# Designing a minibinder for a charged helical surface

The site on this target, a 4Fe-4S ferredoxin-type domain-containing protein from a Dependentiae bacterium, poses a problem of mixed chemistry. Its helices carry small hydrophobic patches among acidic, basic and neutral polar side chains. A binder must cover the patches without leaving nearby polar groups buried and unpaired.

Target sequence: MVMIPRALSNLVDVCNACILSCKRCIEAADECDKSSSSDECESGREFFIEASQQCIKDCELCIKICEEMIIQFNNDKHMSADDLEVLHRGVKTLGECVRICKESLDRCERNVECKTASRAAGAICDDAIKACDEWVELCEKHDSAHSARNL

Starting 93-residue minibinder: MEILRLSREEAEEFLESRGYSLREIHEMVAAVLLGDPSGYKSTDELLALLAFAANIPGFTEHIALAARFMKKRGGLSPEQREIVRLAEEAIER

Backbone model:
């Protein structure tokens, strides 16, 4: 029987939502960077504010779902020390993404150094995408192992 | 419109019947919500992708953002206007 545990399926879904959020945040930061002013974000500021708000929500949800999955599978022989390291490293990266995006959001809302702030958020969003990709790959590895045994 | 009301599992099954893996489905959703019409090959696929996304926590907001960003940016191709129209319907389902 091929079954994907609910927690694993939930993590894949929210990781992909988070990747999309991070990509949209990077796109908005790039538009903000195209502004003619050195520190002002004449265009793209509103896009960045909305994109970063969503990115924060998605990153926080990813962390929550990951922590729930760790709890459910911690007493399980299916989660190796290497798997736990990947998950914990991702939690740290996504947490940093949340912190930086919140700081950048505040600056852009006040229209203070928004170009610099959005650039910093875009940079950490690249790292967040990599962390989410690692989590998706981890989930697919576990799913592939089960599928191969049943096929 | 009926495809747009599919559950997450039904939309996934529909897309898998078209030969797509779960990874490809998520990549197609991301492409569509970033305004890239190469993410689907038919209106039925677009509807299924939007139904799939609408059932994922946080993705309804992504669909709304996608529609708003594309409309505000302007200069939409016919394919992008179709994405916006169907995205707005997905929000209202």

Nothing here has been assayed: all structures and effects on binding are computed predictions.

In the starting design, binder helix 2 lies against the target's Asn16, Leu20 and Lys23, while helix 4 runs past Ala17, Arg24, Phe47 and Gln54. Salt bridges to target carboxylates surround these contacts. All mutations are in the binder.

## 1. Leu22→Gly and His62→Asp

Leu22, in helix 2, has no lasting target contact. His62, in helix 4, lies against the target's Leu20, Ser21 and Gln54 and hydrogen-bonds to Ser21, Asp58 and the Ala17 backbone. Swap in glycine and aspartate, and predicted binding stays about the same, so the starting design is kept.

Asp62 pairs with the target's Arg24 and hydrogen-bonds to Gln54, but sits near its Asp58. Attraction and repulsion may roughly cancel.

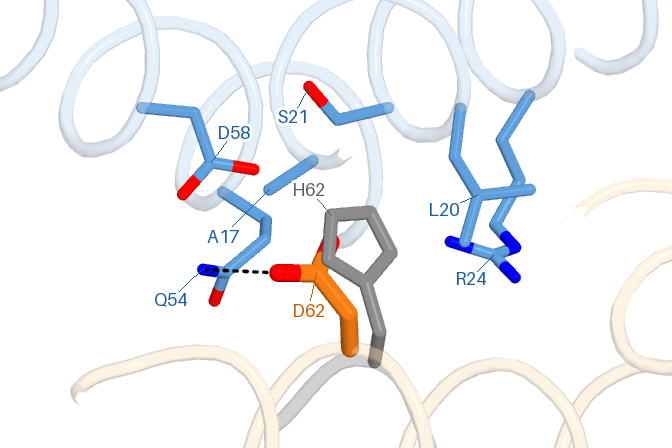
His62→Asp, with the old side chain gray, the new one orange, and target residues including Ser21, Arg24, Gln54 and Asp58 blue. Dashes in these pictures mark polar contacts in a single prediction; the description keeps to bonds found in a majority of the models.

## 2. Ile56→Thr and Glu61→Leu

Ile56, in a loop, rests on target Asp13, and Glu61, in helix 4, on target Gln54. The threonine and leucine substitutions reduce predicted affinity.

Thr56 still meets Asp13, but Leu61 only grazes Gln54, and the binder's His62 and Leu65 lose some packing. Leucine cannot hydrogen-bond to the glutamine amide, which may loosen helix 4, though either mutation could be responsible.

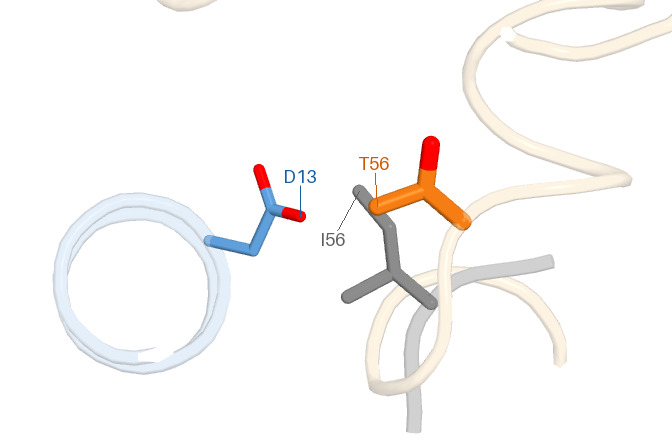
Ile56→Thr beside target Asp13.

## 3. Arg8→Tyr and Leu65→Glu

Arg8, in helix 1, forms a salt bridge with target Asp13. Leu65, in helix 4, lies across the target's Arg24, Glu50 and Gln54. With tyrosine and glutamate here, the mutant is predicted to fall far short of the starting design.

The binder cannot be placed reliably, so its new contacts are unknown. Losing a salt bridge and bringing a carboxylate toward Glu50 are both plausible costs.

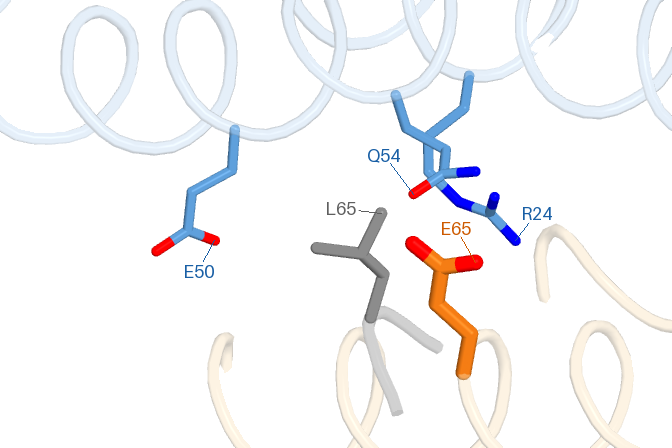
Leu65→Glu with target Arg24, Glu50 and Gln54.

## 4. Arg8→Lys and His62→Asn

Arg8 pairs with target Asp13, while His62 bonds to the target's Ser21, Asp58 and Ala17 backbone. Swap in lysine and asparagine, and the modelled binder ends up stronger. This becomes the best design so far.

Lys8 preserves the salt bridge. Asn62 gives up the target's Ala17 and Gln54, keeps Leu20, Ser21 and Asp58, and adds a hydrogen bond to Arg24. A compact amide that both donates and accepts hydrogen bonds may suit this spot between opposite charges, although Lys8 could also contribute.

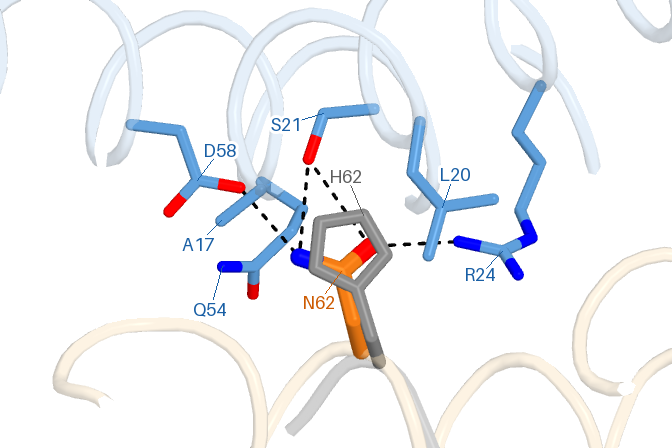
His62→Asn among target Ala17, Leu20, Ser21, Arg24, Gln54 and Asp58.

## 5. Leu33→Tyr and Ile56→Phe

Leu33, in helix 2, covers target Leu20 and makes a backbone hydrogen bond with target Arg24. Ile56 touches target Asp13. The aromatic substitutions greatly reduce predicted affinity.

Tyr33 contacts Leu20 and Arg24, and Phe56 moves onto the target's Asn16, Ala17 and Leu20. Meanwhile, binder Leu34 leaves Leu20, Phe69 leaves target Ala51, and His26 switches its hydrogen bond from target Asp13 to Asn16. The larger rings probably gain contact at the expense of their neighbours' fit.

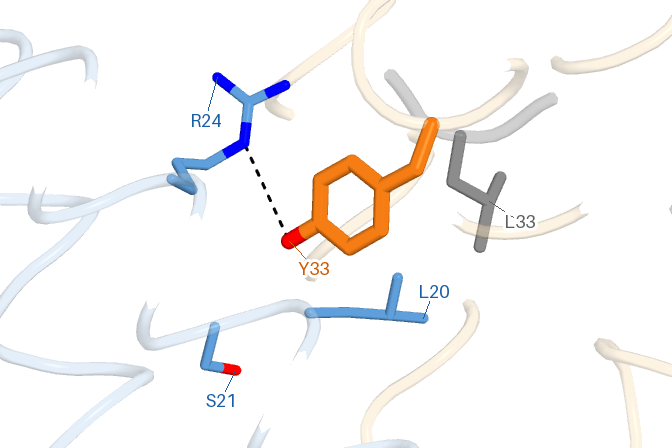
Leu33→Tyr with target Leu20, Ser21 and Arg24.

## 6. Leu65→Ala and Arg68→Ala

On helix 4, Leu65 spans the target's Arg24, Glu50 and Gln54, and Arg68 forms a salt bridge with Glu50. The double alanine mutant is computed to underperform the best design so far by a wide margin.

Ala65 hardly reaches the target and Ala68 makes no stable contact. Binder Phe69 also loses the target's Arg24 and Ala51. Lost packing and lost charge pairing likely both matter, but their shares cannot be separated.

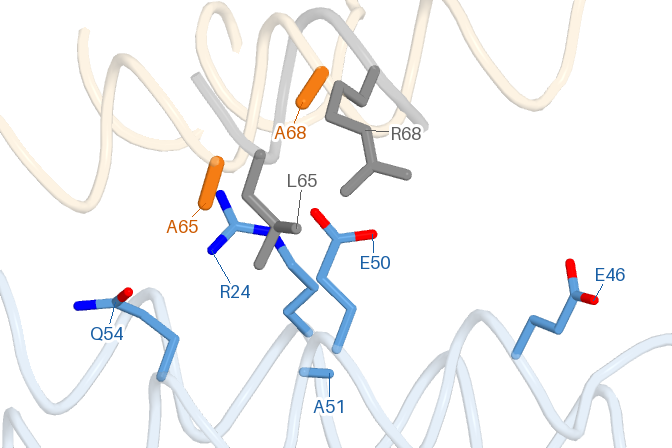
Leu65→Ala and Arg68→Ala with target Arg24, Glu46, Glu50, Ala51 and Gln54.

## 7. Phe59→Tyr and Glu61→Asp

Phe59, in helix 4, covers the target's Asn16, Ala17 and Leu20, while Glu61 now hydrogen-bonds to target Gln54. With tyrosine and aspartate swapped in, the design is predicted to bind more strongly. Both are carried forward alongside Lys8 and Asn62.

Tyr59 covers the same patch. Asp61 keeps the Gln54 bond and adds a salt bridge with target Lys57. Elsewhere, binder Ala30 gains target Leu20 and Lys72 gains target Glu50, while His26 and Arg73 lose bonds to the target's Asp13 and Glu27. The gain may reflect a subtle reseating of both helices by either mutation.

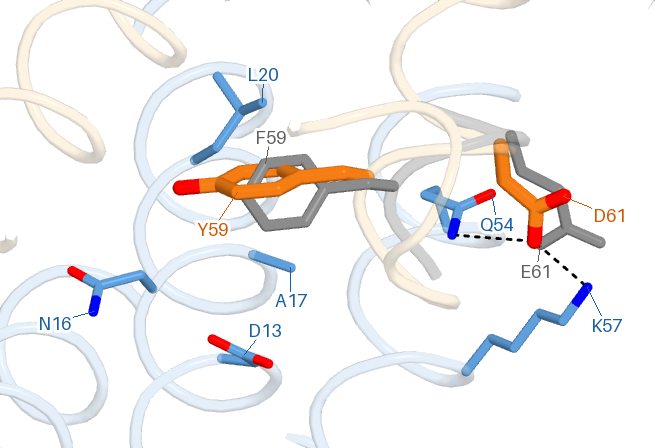
Phe59→Tyr and Glu61→Asp with target Asn16, Ala17, Leu20, Gln54 and Lys57.

## 8. Ile56→Leu and Tyr59→Leu

Ile56 sits on target Asp13, and Tyr59 on the target's Asn16, Ala17 and Leu20. Substituting leucine at both lowers expected affinity.

Leu56 retains Asp13, but Leu59 reaches only Ala17. Binder Ala30 loses Leu20, and Asp61 loses its hydrogen bond to target Gln54. The patch seems to need the breadth of an aromatic ring.

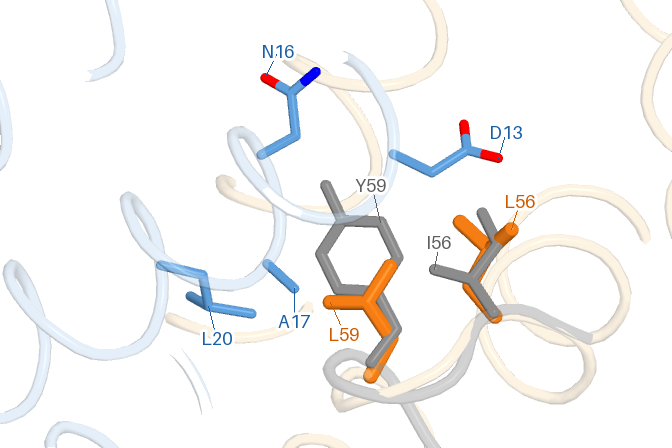
Tyr59→Leu and Ile56→Leu with target Asp13, Asn16, Ala17 and Leu20.

## 9. His26→Asn and Asp61→Asn

His26, in helix 2, leans on target Asn16, and Asp61 engages the target's Gln54 and Lys57. The double asparagine mutant trails far behind the best design so far in predicted binding.

Asn26 still touches Asn16, but Asn61 merely brushes its former partners, and binder Lys72 loses target Glu50. Removing the charge at 61 may hurt, but so may losing the histidine ring.

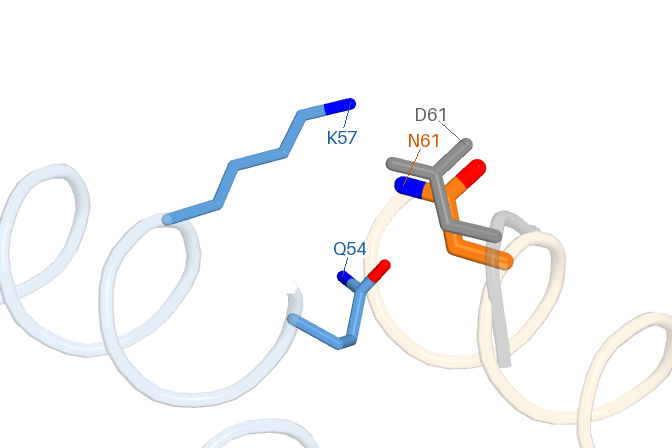
Asp61→Asn beside target Gln54 and Lys57.

## 10. Ile3→Leu and Thr60→Tyr

Neither Ile3, in the N-terminal loop, nor Thr60, in helix 4, keeps contact with the target. Swap in leucine and tyrosine, and the mutant is expected to bind much like the best design so far, which is retained.

The new side chains also stay clear of the target, the likely reason so little changes.

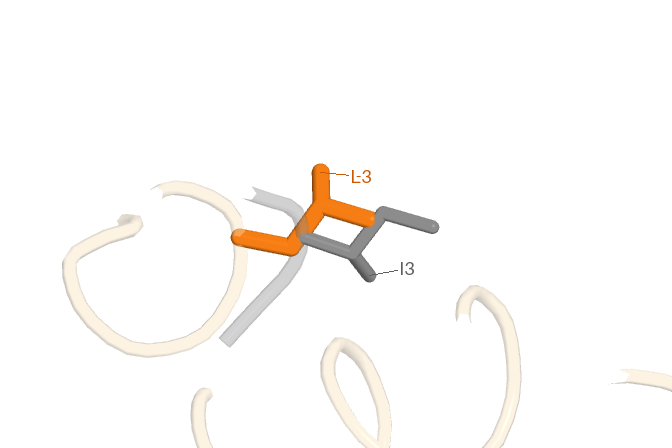
Ile3→Leu, with no target residue near enough to draw.

## 11. His26→Leu and Leu65→Ile

His26 contacts target Asn16, and Leu65 the target's Arg24 and Gln54. The leucine and isoleucine substitutions sharply reduce computed affinity.

The binder shifts. Leu26 spreads over the target's Asn16, Ile19 and Leu20, and Ile65 moves to its Phe47 and Glu50. Binder Ala30 and Leu33 leave Leu20, and the salt bridge from binder Arg23 to target Glu140 breaks. A more hydrophobic residue at 26 or β-branching at 65 may encourage a poorer alignment.

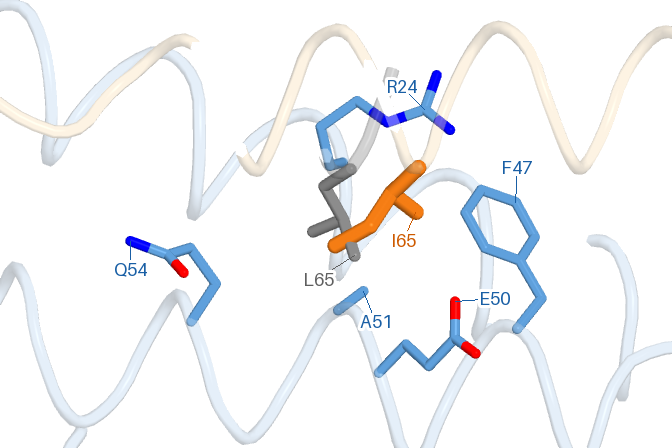
Leu65→Ile with target Arg24, Phe47, Glu50, Ala51 and Gln54.

## 12. Glu12→Gln and Asp61→Glu

Glu12, in helix 1, has no persistent target partner, whereas Asp61 bonds to the target's Gln54 and Lys57. With glutamine and glutamate, the mutant roughly matches the best design so far in predicted binding and is not adopted.

Glu61 rests on Gln54 without the hydrogen bond or salt bridge. Those bonds therefore appear dispensable, hinting that Tyr59 matters to mutant 7 and the loss of His26 to mutant 9.

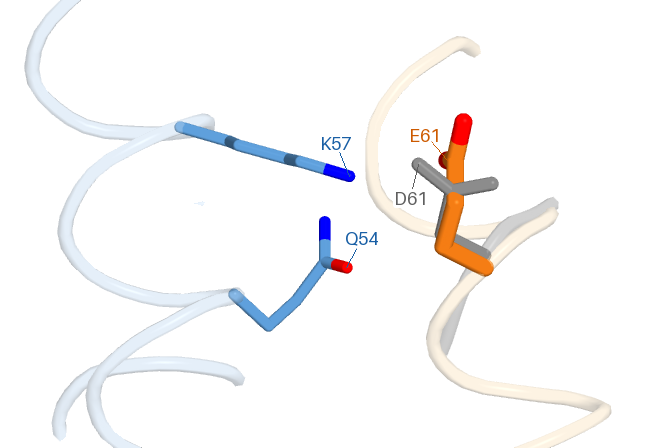
Asp61→Glu beside target Gln54 and Lys57.

## 13. His26→Ser and Asn62→Leu

His26 meets target Asn16, and Asn62 hydrogen-bonds to the target's Ser21, Arg24 and Asp58. Swap in serine and leucine, and the binder is predicted to end up far weaker.

No dependable bound structure emerges to explain this. Leucine would presumably leave those polar groups unpaired, and serine offers much less surface than histidine.

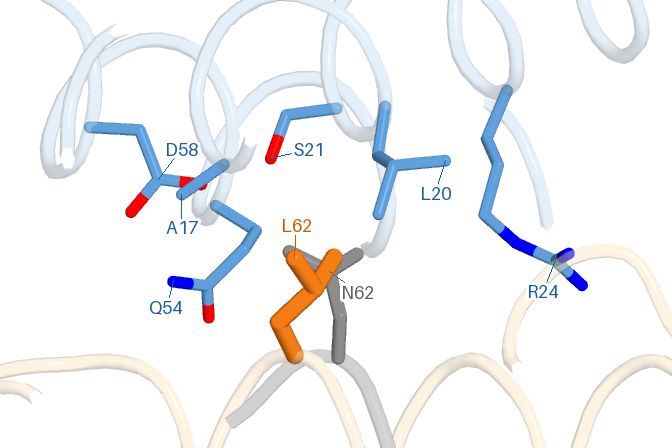
Asn62→Leu with target Leu20, Ser21, Arg24 and Asp58.

## 14. Ala30→Val and Phe69→Tyr

Ala30, in helix 2, touches target Leu20. Phe69, in helix 4, sits among the target's Arg24, Phe47, Glu50 and Ala51. The valine and tyrosine substitutions are about neutral for predicted affinity and are not kept.

Val30 retains Leu20, while Tyr69 contacts only Phe47 and binder Lys72 loses Glu50. Binder His26 regains its hydrogen bond to target Asp13, which may offset these losses.

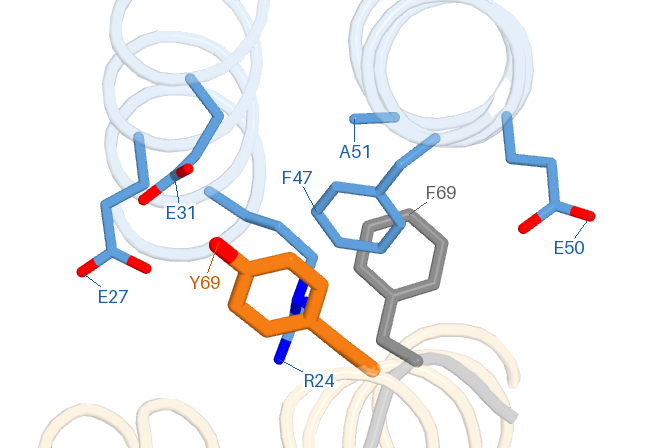
Phe69→Tyr with target Arg24, Phe47, Glu50 and Ala51.

## 15. Tyr59→Phe and Asn62→His

Tyr59 covers the target's Asn16, Ala17 and Leu20, and Asn62 bonds to its Ser21, Arg24 and Asp58. With the starting phenylalanine and histidine restored, the mutant is predicted to underperform the best design so far.

Phe59 covers the same patch, and His62 makes more contacts than asparagine, so local contacts do not explain the loss. Binder Ala30 leaves Leu20 and Asp61 loses its bond to target Gln54, perhaps signalling a poorer overall fit.

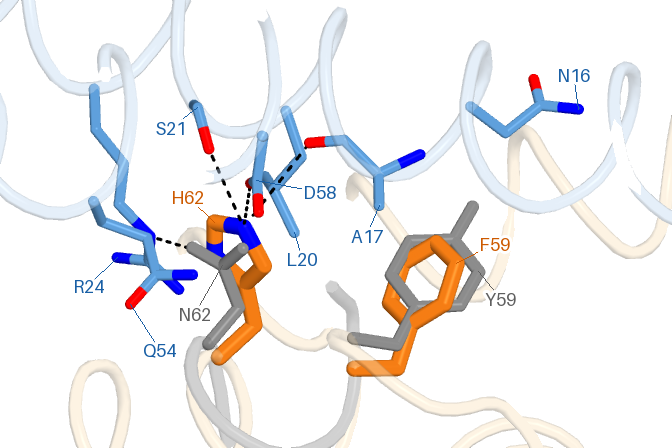
Asn62→His and Tyr59→Phe with target Asn16, Ala17, Leu20, Ser21, Arg24, Gln54 and Asp58.

## The final design and what this target wants

The best design overall is mutant 7, carrying Arg8→Lys, Phe59→Tyr, Glu61→Asp and His62→Asn. It is predicted to bind far better than the start, with a confidently modelled interface.

Final sequence: MEILRLSKEEAEEFLESRGYSLREIHEMVAAVLLGDPSGYKSTDELLALLAFAANIPGYTDNIALAARFMKKRGGLSPEQREIVRLAEEAIER

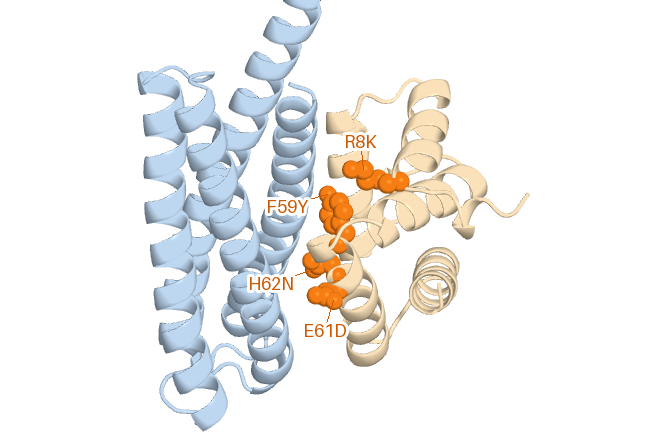
The final complex, with the target pale blue, the binder pale orange, and side chains that differ from the start as orange spheres.

Because mutations come in pairs, preferences at single positions are inferences. On binder helix 4, the predictions favor an aromatic ring at 59, preferably tyrosine, over the target's Asn16, Ala17 and Leu20, and a compact neutral amide at 62 between its Arg24 and Asp58. They also favor either acidic residue at 61, leucine at 65, and phenylalanine or tyrosine at 69 against target Phe47.

On helix 2, they favor keeping His26 and aliphatic side chains at 30, 33 and 34 around target Leu20, along with Ile56 in the loop. Basic residues at binder positions 8, 23, 68, 72 and 73 complement the target's acidic rim.

The predictions disfavor added rings at 33 and 56 together, leucine at 59, 61 or 62, and replacement of His26 or Leu65. Extra contacts alone are a poor guide, since a side chain that touches more of this target can also pull its neighbours out of place.